# Nanobody mutations at the surface of an ArsR/SmtB family transcription factor

The surface covered by the nanobody comprised two helical stretches of an ArsR/SmtB family transcription factor from Ezakiella, together with an adjoining loop and strand. One stretch was largely acidic, while the other carried small and aliphatic side chains beside an arginine. All structures and binding outcomes described here were computed, and none was measured experimentally.

Target sequence: MEEKYIFNEDTVYDFVEMLKALADSSRLKIIHALMDGTLCVSDISEKTGLGQSLVSHHLSILRAVRAVKPRREGKNIFYTIDDDHVKDIFVKGMNHVSHK

Starting nanobody: QVQLQESGGGLVQAGGSLRLSCAASERLSSIYAMGWFRQAPGREREFLAQIALDDGSTYYAESVKDRTTISRDNAKNTVYLEMNNLNADDTGIYFCAAQLEPRGLGPSSWDYWGQGTQVTVSS

Residues are numbered sequentially along each chain, not by an antibody convention. In the starting model, the binder's CDR1 and CDR2 gathered around target R63, with CDR2 extending over S60, I61, A64 and V65. CDR3 lay along target D10, Y13, D14 and E17. Each trial mutated the current lead, meaning the best design up to that point.

## R103->Y

Binder R103, in CDR3, only grazed target R66. Carrying R103->Y, the binder was predicted to bind far more weakly than the starting design. No reliable pose emerged, and so marginal an original contact did not explain the loss.

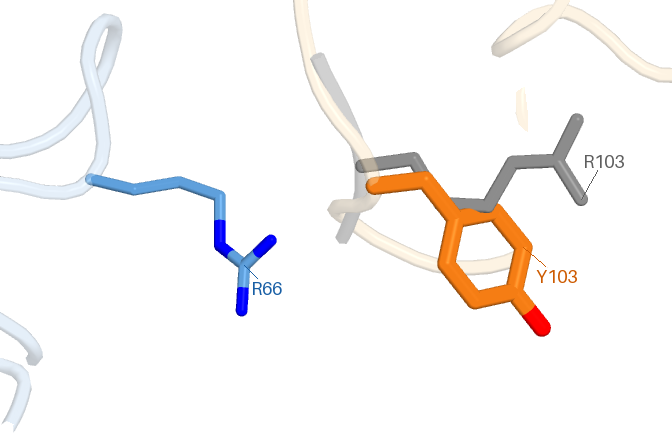
R103->Y beside target R66, with the old side chain in gray, the new one in orange and target residues in blue. Throughout, dashed lines are the polar contacts of just the one model drawn; some don't hold up in repeat predictions, and the text doesn't count them.

## G104->R

The neighbouring G104 made only faint contact with target D14 and R66. Predicted binding with G104->R worsened. The variant could not be placed with confidence, suggesting that this loop, in its starting context, did not readily accommodate arginine.

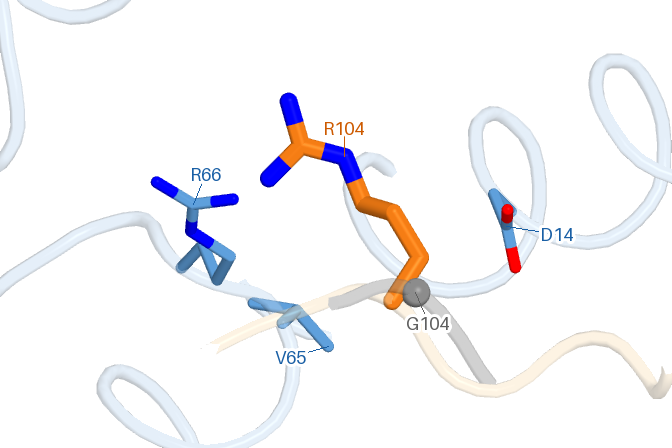
G104->R with target D14, V65 and R66.

## G106->S

G106, also in CDR3, formed a backbone hydrogen bond to target D14. For the G106->S variant, predicted affinity rose sharply, and it became the current lead.

Serine kept the backbone bond, added a side-chain hydrogen bond to D14 and rested against target D10 and Y13. Elsewhere, binder Y59 lost contact with target V65, and binder L105 with target Y13. A small hydroxyl donor probably suited the carboxylate, and replacing glycine may also have steadied the loop.

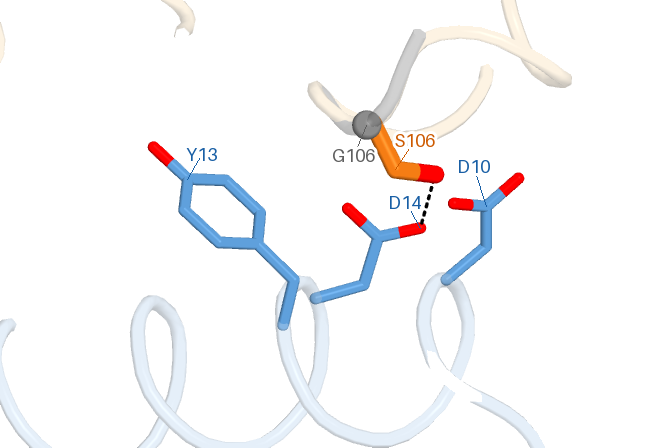
G106->S with target D10, Y13 and D14.

## Y59->L, G104->M and S106->E

Y59, in CDR2, hydrogen-bonded to target E17 and lay against I61 and A64. Binder G104 skimmed target D14 and R66, while S106 bonded to D14. Carrying all three mutations, the binder was probably much weaker than the current lead.

No dependable pose was obtained. Glutamate would have brought negative charge beside target D10 and D14, and leucine removed an aromatic ring, but their effects could not be separated from that of methionine.

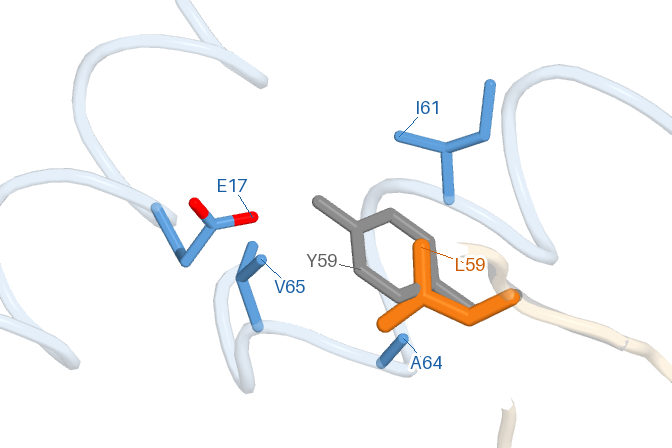
Y59->L, overlaid on the earlier design's pose, with target E17, I61, A64 and V65.

## T58->I, Y59->A and S106->G

T58, in CDR2, brushed target S60. Binder Y59 engaged target E17, I61 and A64, and S106 engaged D10, Y13 and D14. Computed binding with these mutations worsened greatly, and the arrangement of the complex became uncertain. Reverting to glycine presumably surrendered the serine's benefit, while alanine would have left much of the ring's space unfilled.

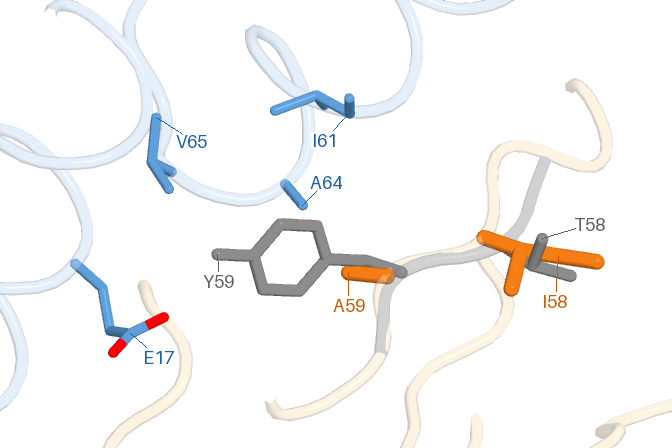
Y59->A and T58->I, overlaid on the earlier design's pose, with target E17, I61, A64 and V65.

## R103->D and P107->H

Both CDR3 residues were peripheral, with R103 lightly touching target A64 and R66, and P107 target D10. For the double variant, predicted affinity fell steeply, with no credible pose. The original contacts offered little explanation, although either mutation could have altered the loop's shape.

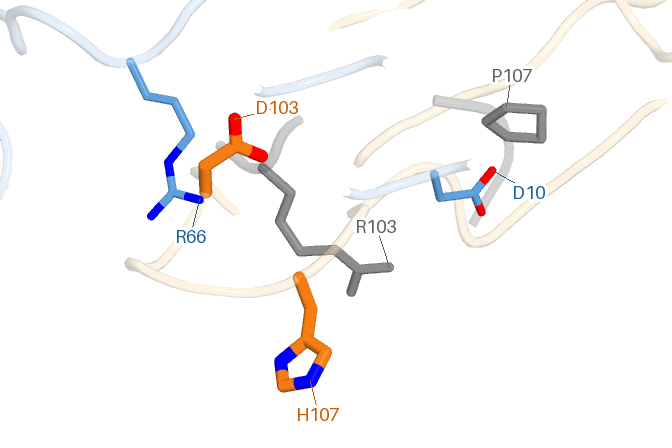
R103->D and P107->H, overlaid on the earlier design's pose, with target D10 and R66.

## Y59->H

Here Y59 alone was replaced, the residue that bonded to target E17 and covered I61 and A64. Carrying Y59->H, the binder was expected to be far weaker than the current lead. Its placement was unresolved. The smaller, more polar imidazole probably made a poor partner for this aliphatic patch, so aromaticity alone appeared insufficient.

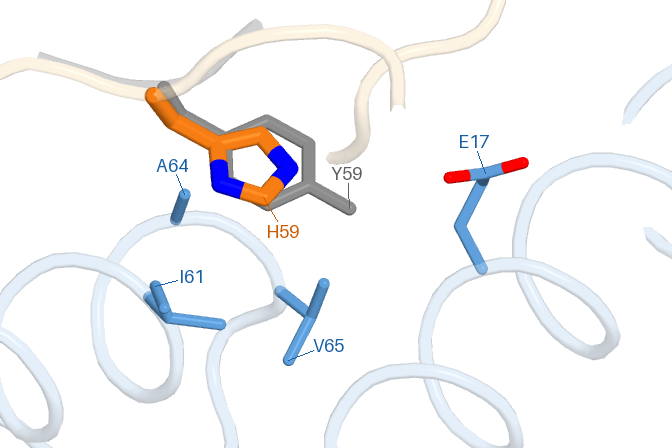
Y59->H with target E17, I61, A64 and V65.

## D54->Q

D54, in CDR2, formed a salt bridge with target R63. Predicted binding with D54->Q held about level, and the current lead was retained.

Glutamine only just reached target R72. Binder D55 also lost its salt bridge to R63, and Y32 its packing against that residue. However, binder Q50 and S57 gained hydrogen bonds to R63, and A52 settled against it. These neutral partners apparently compensated for the lost charge pairing.

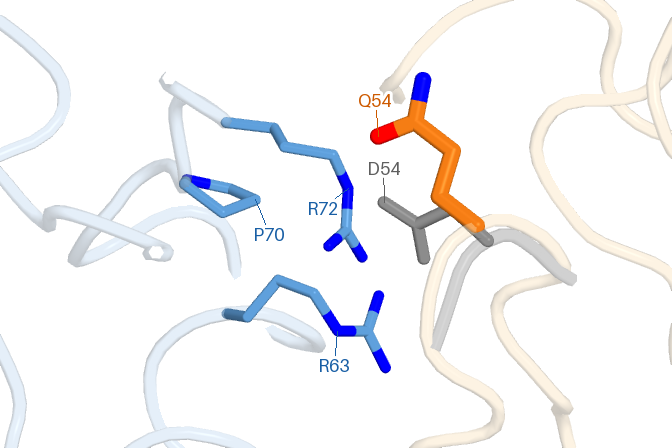
D54->Q with target R63, P70 and R72.

## Q50->Y, D55->G and S108->Q

In CDR2, Q50 grazed target A64 and D55 paired with target R63. In CDR3, S108 held target D10 through backbone and side-chain hydrogen bonds. For the triple variant, modelled affinity fell.

Binder Y50 packed against A64, but Q108 touched D10 without hydrogen bonding. G55 merely brushed target R72, and binder D54 lost its salt bridge too. The added packing probably failed to offset polar losses on both helical stretches.

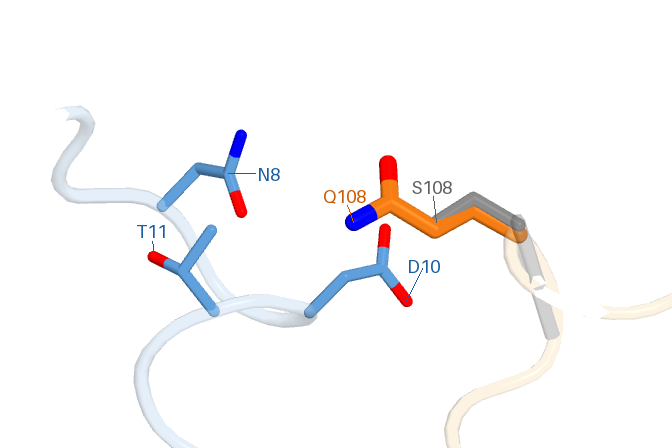
S108->Q with target N8, D10 and T11.

## A52->F and G104->R

A52, in CDR2, scarcely reached target R63, and binder G104 remained in faint contact with target D14 and R66. Carrying A52->F and G104->R, the binder was probably stronger than the current lead, which it replaced.

F52 lay against target R63 and A64, where a ring could cover the arginine's aliphatic stem and the alanine's methyl group. R104 packed against target D14 and R66, despite sharing the latter's positive charge. Binder T58 gained a backbone hydrogen bond to target S60 as binder S57 drew away from it.

G104->R alone had been unfavorable in the starting design. Either F52 outweighed its cost, or the presence of F52 or S106 changed how it fitted.

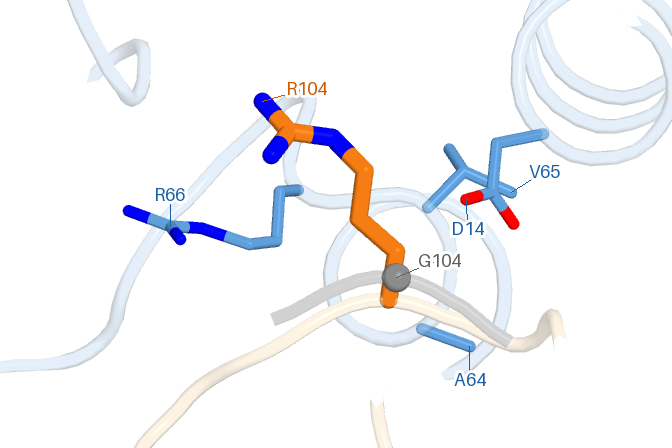
G104->R with target D14, A64, V65 and R66.

## F52->H and S106->V

Binder F52 covered target R63 and A64, while S106 touched target D10 and hydrogen-bonded to D14. Predicted binding with F52->H and S106->V worsened considerably, leaving no trustworthy pose. Valine could not reproduce the hydroxyl's bond, and histidine offered a smaller, more polar surface. Either could have been responsible.

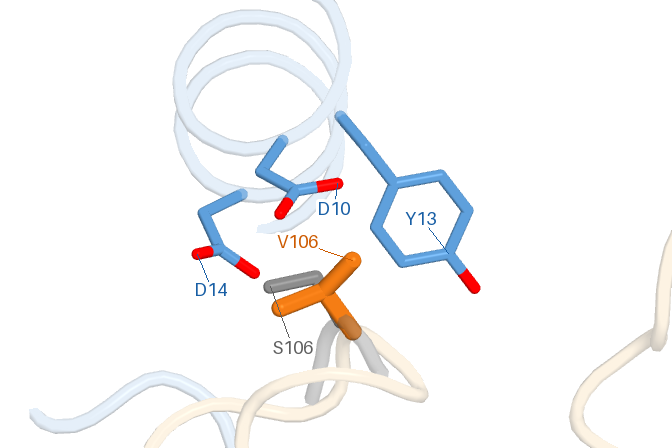
S106->V with target D10, Y13 and D14.

## S57->N, P102->S and S109->N

S57, in CDR2, lay at the margin of target S60 and R63. In CDR3, P102 made a backbone hydrogen bond to target R66, and S109 skimmed target D14. For this variant, predicted affinity stayed roughly level, and the mutations were not kept.

N57 rested on S60 and N109 hydrogen-bonded to D14, but S102 lost the bond to R66. The gains and the loss may have cancelled.

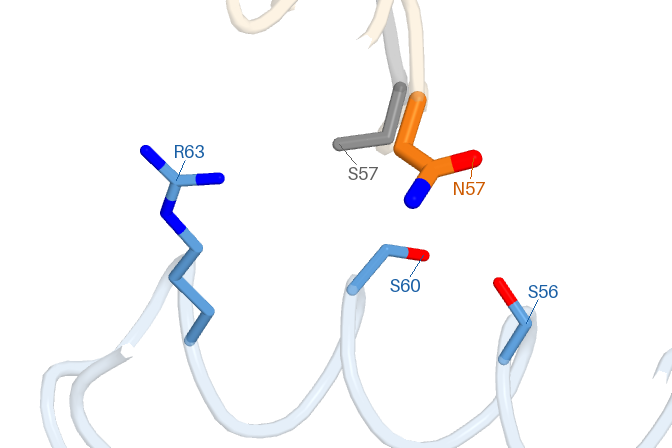
S57->N with target S56, S60 and R63.

## F52->W and D54->W

Both CDR2 residues engaged target R63, F52 by packing that extended to A64, and D54 by a salt bridge. Carrying two tryptophans, the binder was predicted to be much weaker than the current lead.

W52 spread over target S60, R63 and A64, and W54 over R63, P70, R72 and I77. Binder S108 also packed against target D10. Yet the salt bridge disappeared, binder Y32 lost its hydrogen bond and packing with R63, and binder T58 released S60. The bulky rings probably disrupted interactions worth more than the surface they added.

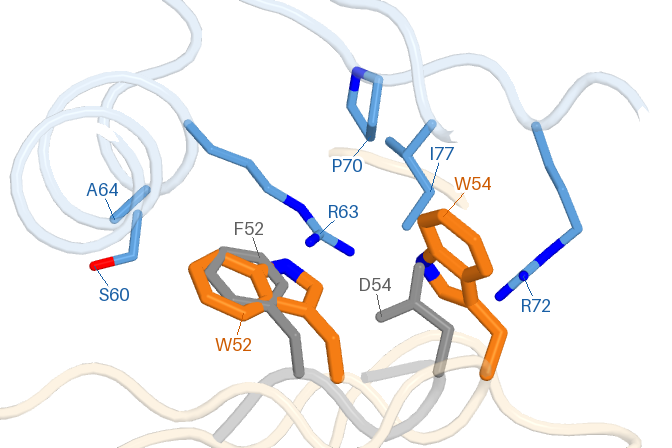
D54->W and F52->W with target S60, R63, A64, P70, R72 and I77.

## F52->Q and S57->D

Binder F52 lay across target R63 and A64, with S57 in slight contact with target S60 and R63. Computed binding with F52->Q and S57->D worsened.

Q52 hydrogen-bonded to R63 and packed against it, but no longer covered A64. D57 leaned on S60 without forming a salt bridge to R63, and binder T58 lost its bond to S60. The result was consistent with a preference for nonpolar coverage at binder position 52, although the aspartate may have contributed.

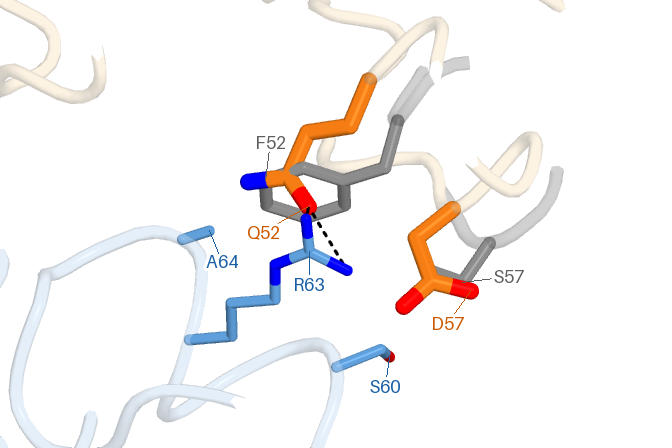
F52->Q and S57->D with target S60, R63 and A64.

## D55->S, Y59->F and R103->P

Binder D55 formed a salt bridge with target R63, Y59 bonded to target E17 while covering I61 and A64, and R103 grazed target A64 and R66. For the triple variant, predicted affinity rose, and it became the current lead.

F59 preserved the packing without the bond to E17, while S55 and P103 made only glancing contacts. Binder L105 regained target Y13 and binder S108 packed against target D10, although binder T58 lost its bond to target S60. The six-membered ring thus seemed more important than the tyrosine hydroxyl. Proline may have favorably shaped CDR3, but no mutation could be credited individually.

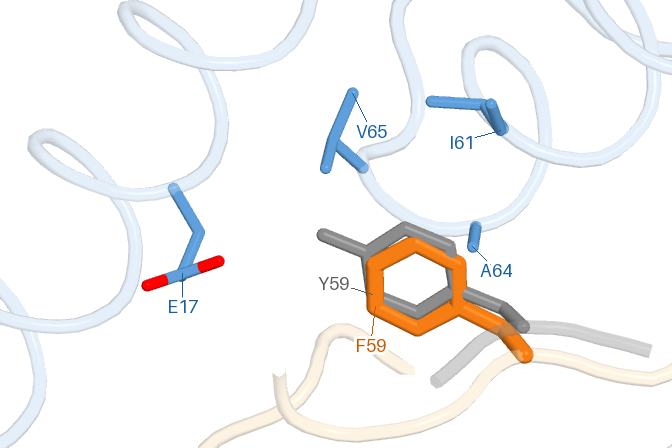
Y59->F with target E17, I61, A64 and V65.

## Y32->N and S106->I

Y32, in CDR1, both hydrogen-bonded to and lay against target R63. Binder S106 touched target D10 and bonded to D14. Carrying Y32->N and S106->I, the binder was probably far weaker than the current lead, and no convincing pose was found. Asparagine may have been too short to replace tyrosine, while isoleucine would have put a branched hydrocarbon among carboxylates.

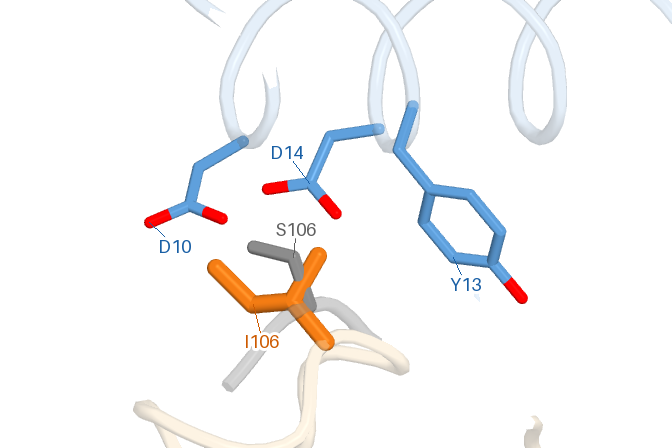
S106->I with target D10, Y13 and D14.

## R104->Y

Binder R104 lay between target D14 and R66, close to the latter's like charge. Predicted binding with R104->Y worsened markedly, and the variant could not be reliably positioned. Removing the repulsion was evidently not enough. In this context, a flexible cation near D14 may have fitted better than a rigid, neutral ring.

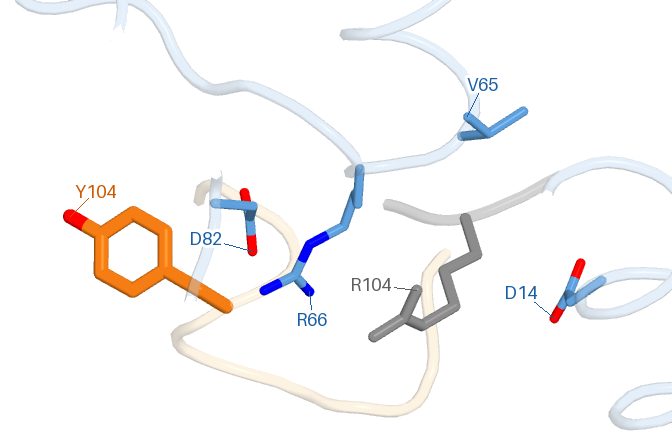
R104->Y, overlaid on the earlier design's pose, with target D14, V65, R66 and D82.

## The resulting design

The best design overall carried A52->F, D55->S, Y59->F, R103->P, G104->R and G106->S. It was predicted to bind far better than the starting nanobody, with a confidently modelled interface.

Final sequence: QVQLQESGGGLVQAGGSLRLSCAASERLSSIYAMGWFRQAPGREREFLAQIFLDSGSTFYAESVKDRTTISRDNAKNTVYLEMNNLNADDTGIYFCAAQLEPPRLSPSSWDYWGQGTQVTVSS

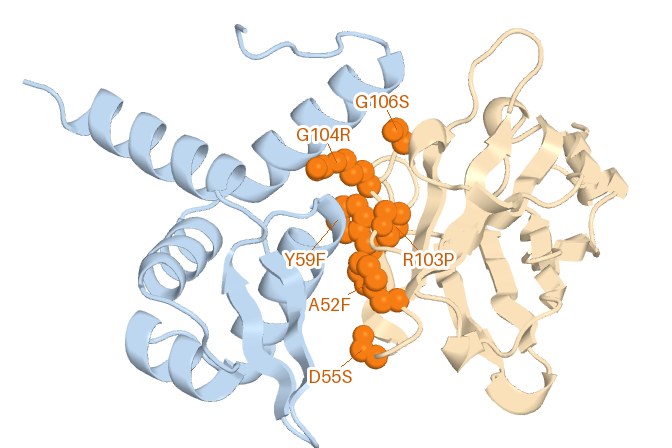
The whole final complex, with the target in pale blue, the binder in pale orange and side chains differing from the start as orange spheres.

## What the target wants from a binder

Along the acidic helix, the predictions favored small hydrogen-bond donors, with binder S106 facing target D14 and binder S108 facing target D10. Serine at 106 was the only improvement isolated by a single mutation, and every variant replacing it with an acidic, branched or glycine residue fared poorly, albeit alongside other changes. Binder F47 and L105, neither of them varied, supplied packing against target Y13.

Over target I61, R63 and A64, the predictions favored six-membered aromatic rings, with phenylalanine at binder position 52 and phenylalanine or tyrosine at 59. Binder Y32 and D54 held target R63, although neutral hydrogen bonding could apparently replace the charge pairing. Near target R66, the best arrangement combined the backbone bond from binder P102 with P103 and R104, the arginine's acceptability depending on context.

The predictions argued against histidine at binder position 59, tyrosine at 103 or 104, and paired tryptophans at 52 and 54. They also cautioned against treating lightly contacting CDR3 residues as free to vary, or accepting extra bulk at the expense of the existing interactions around target R63.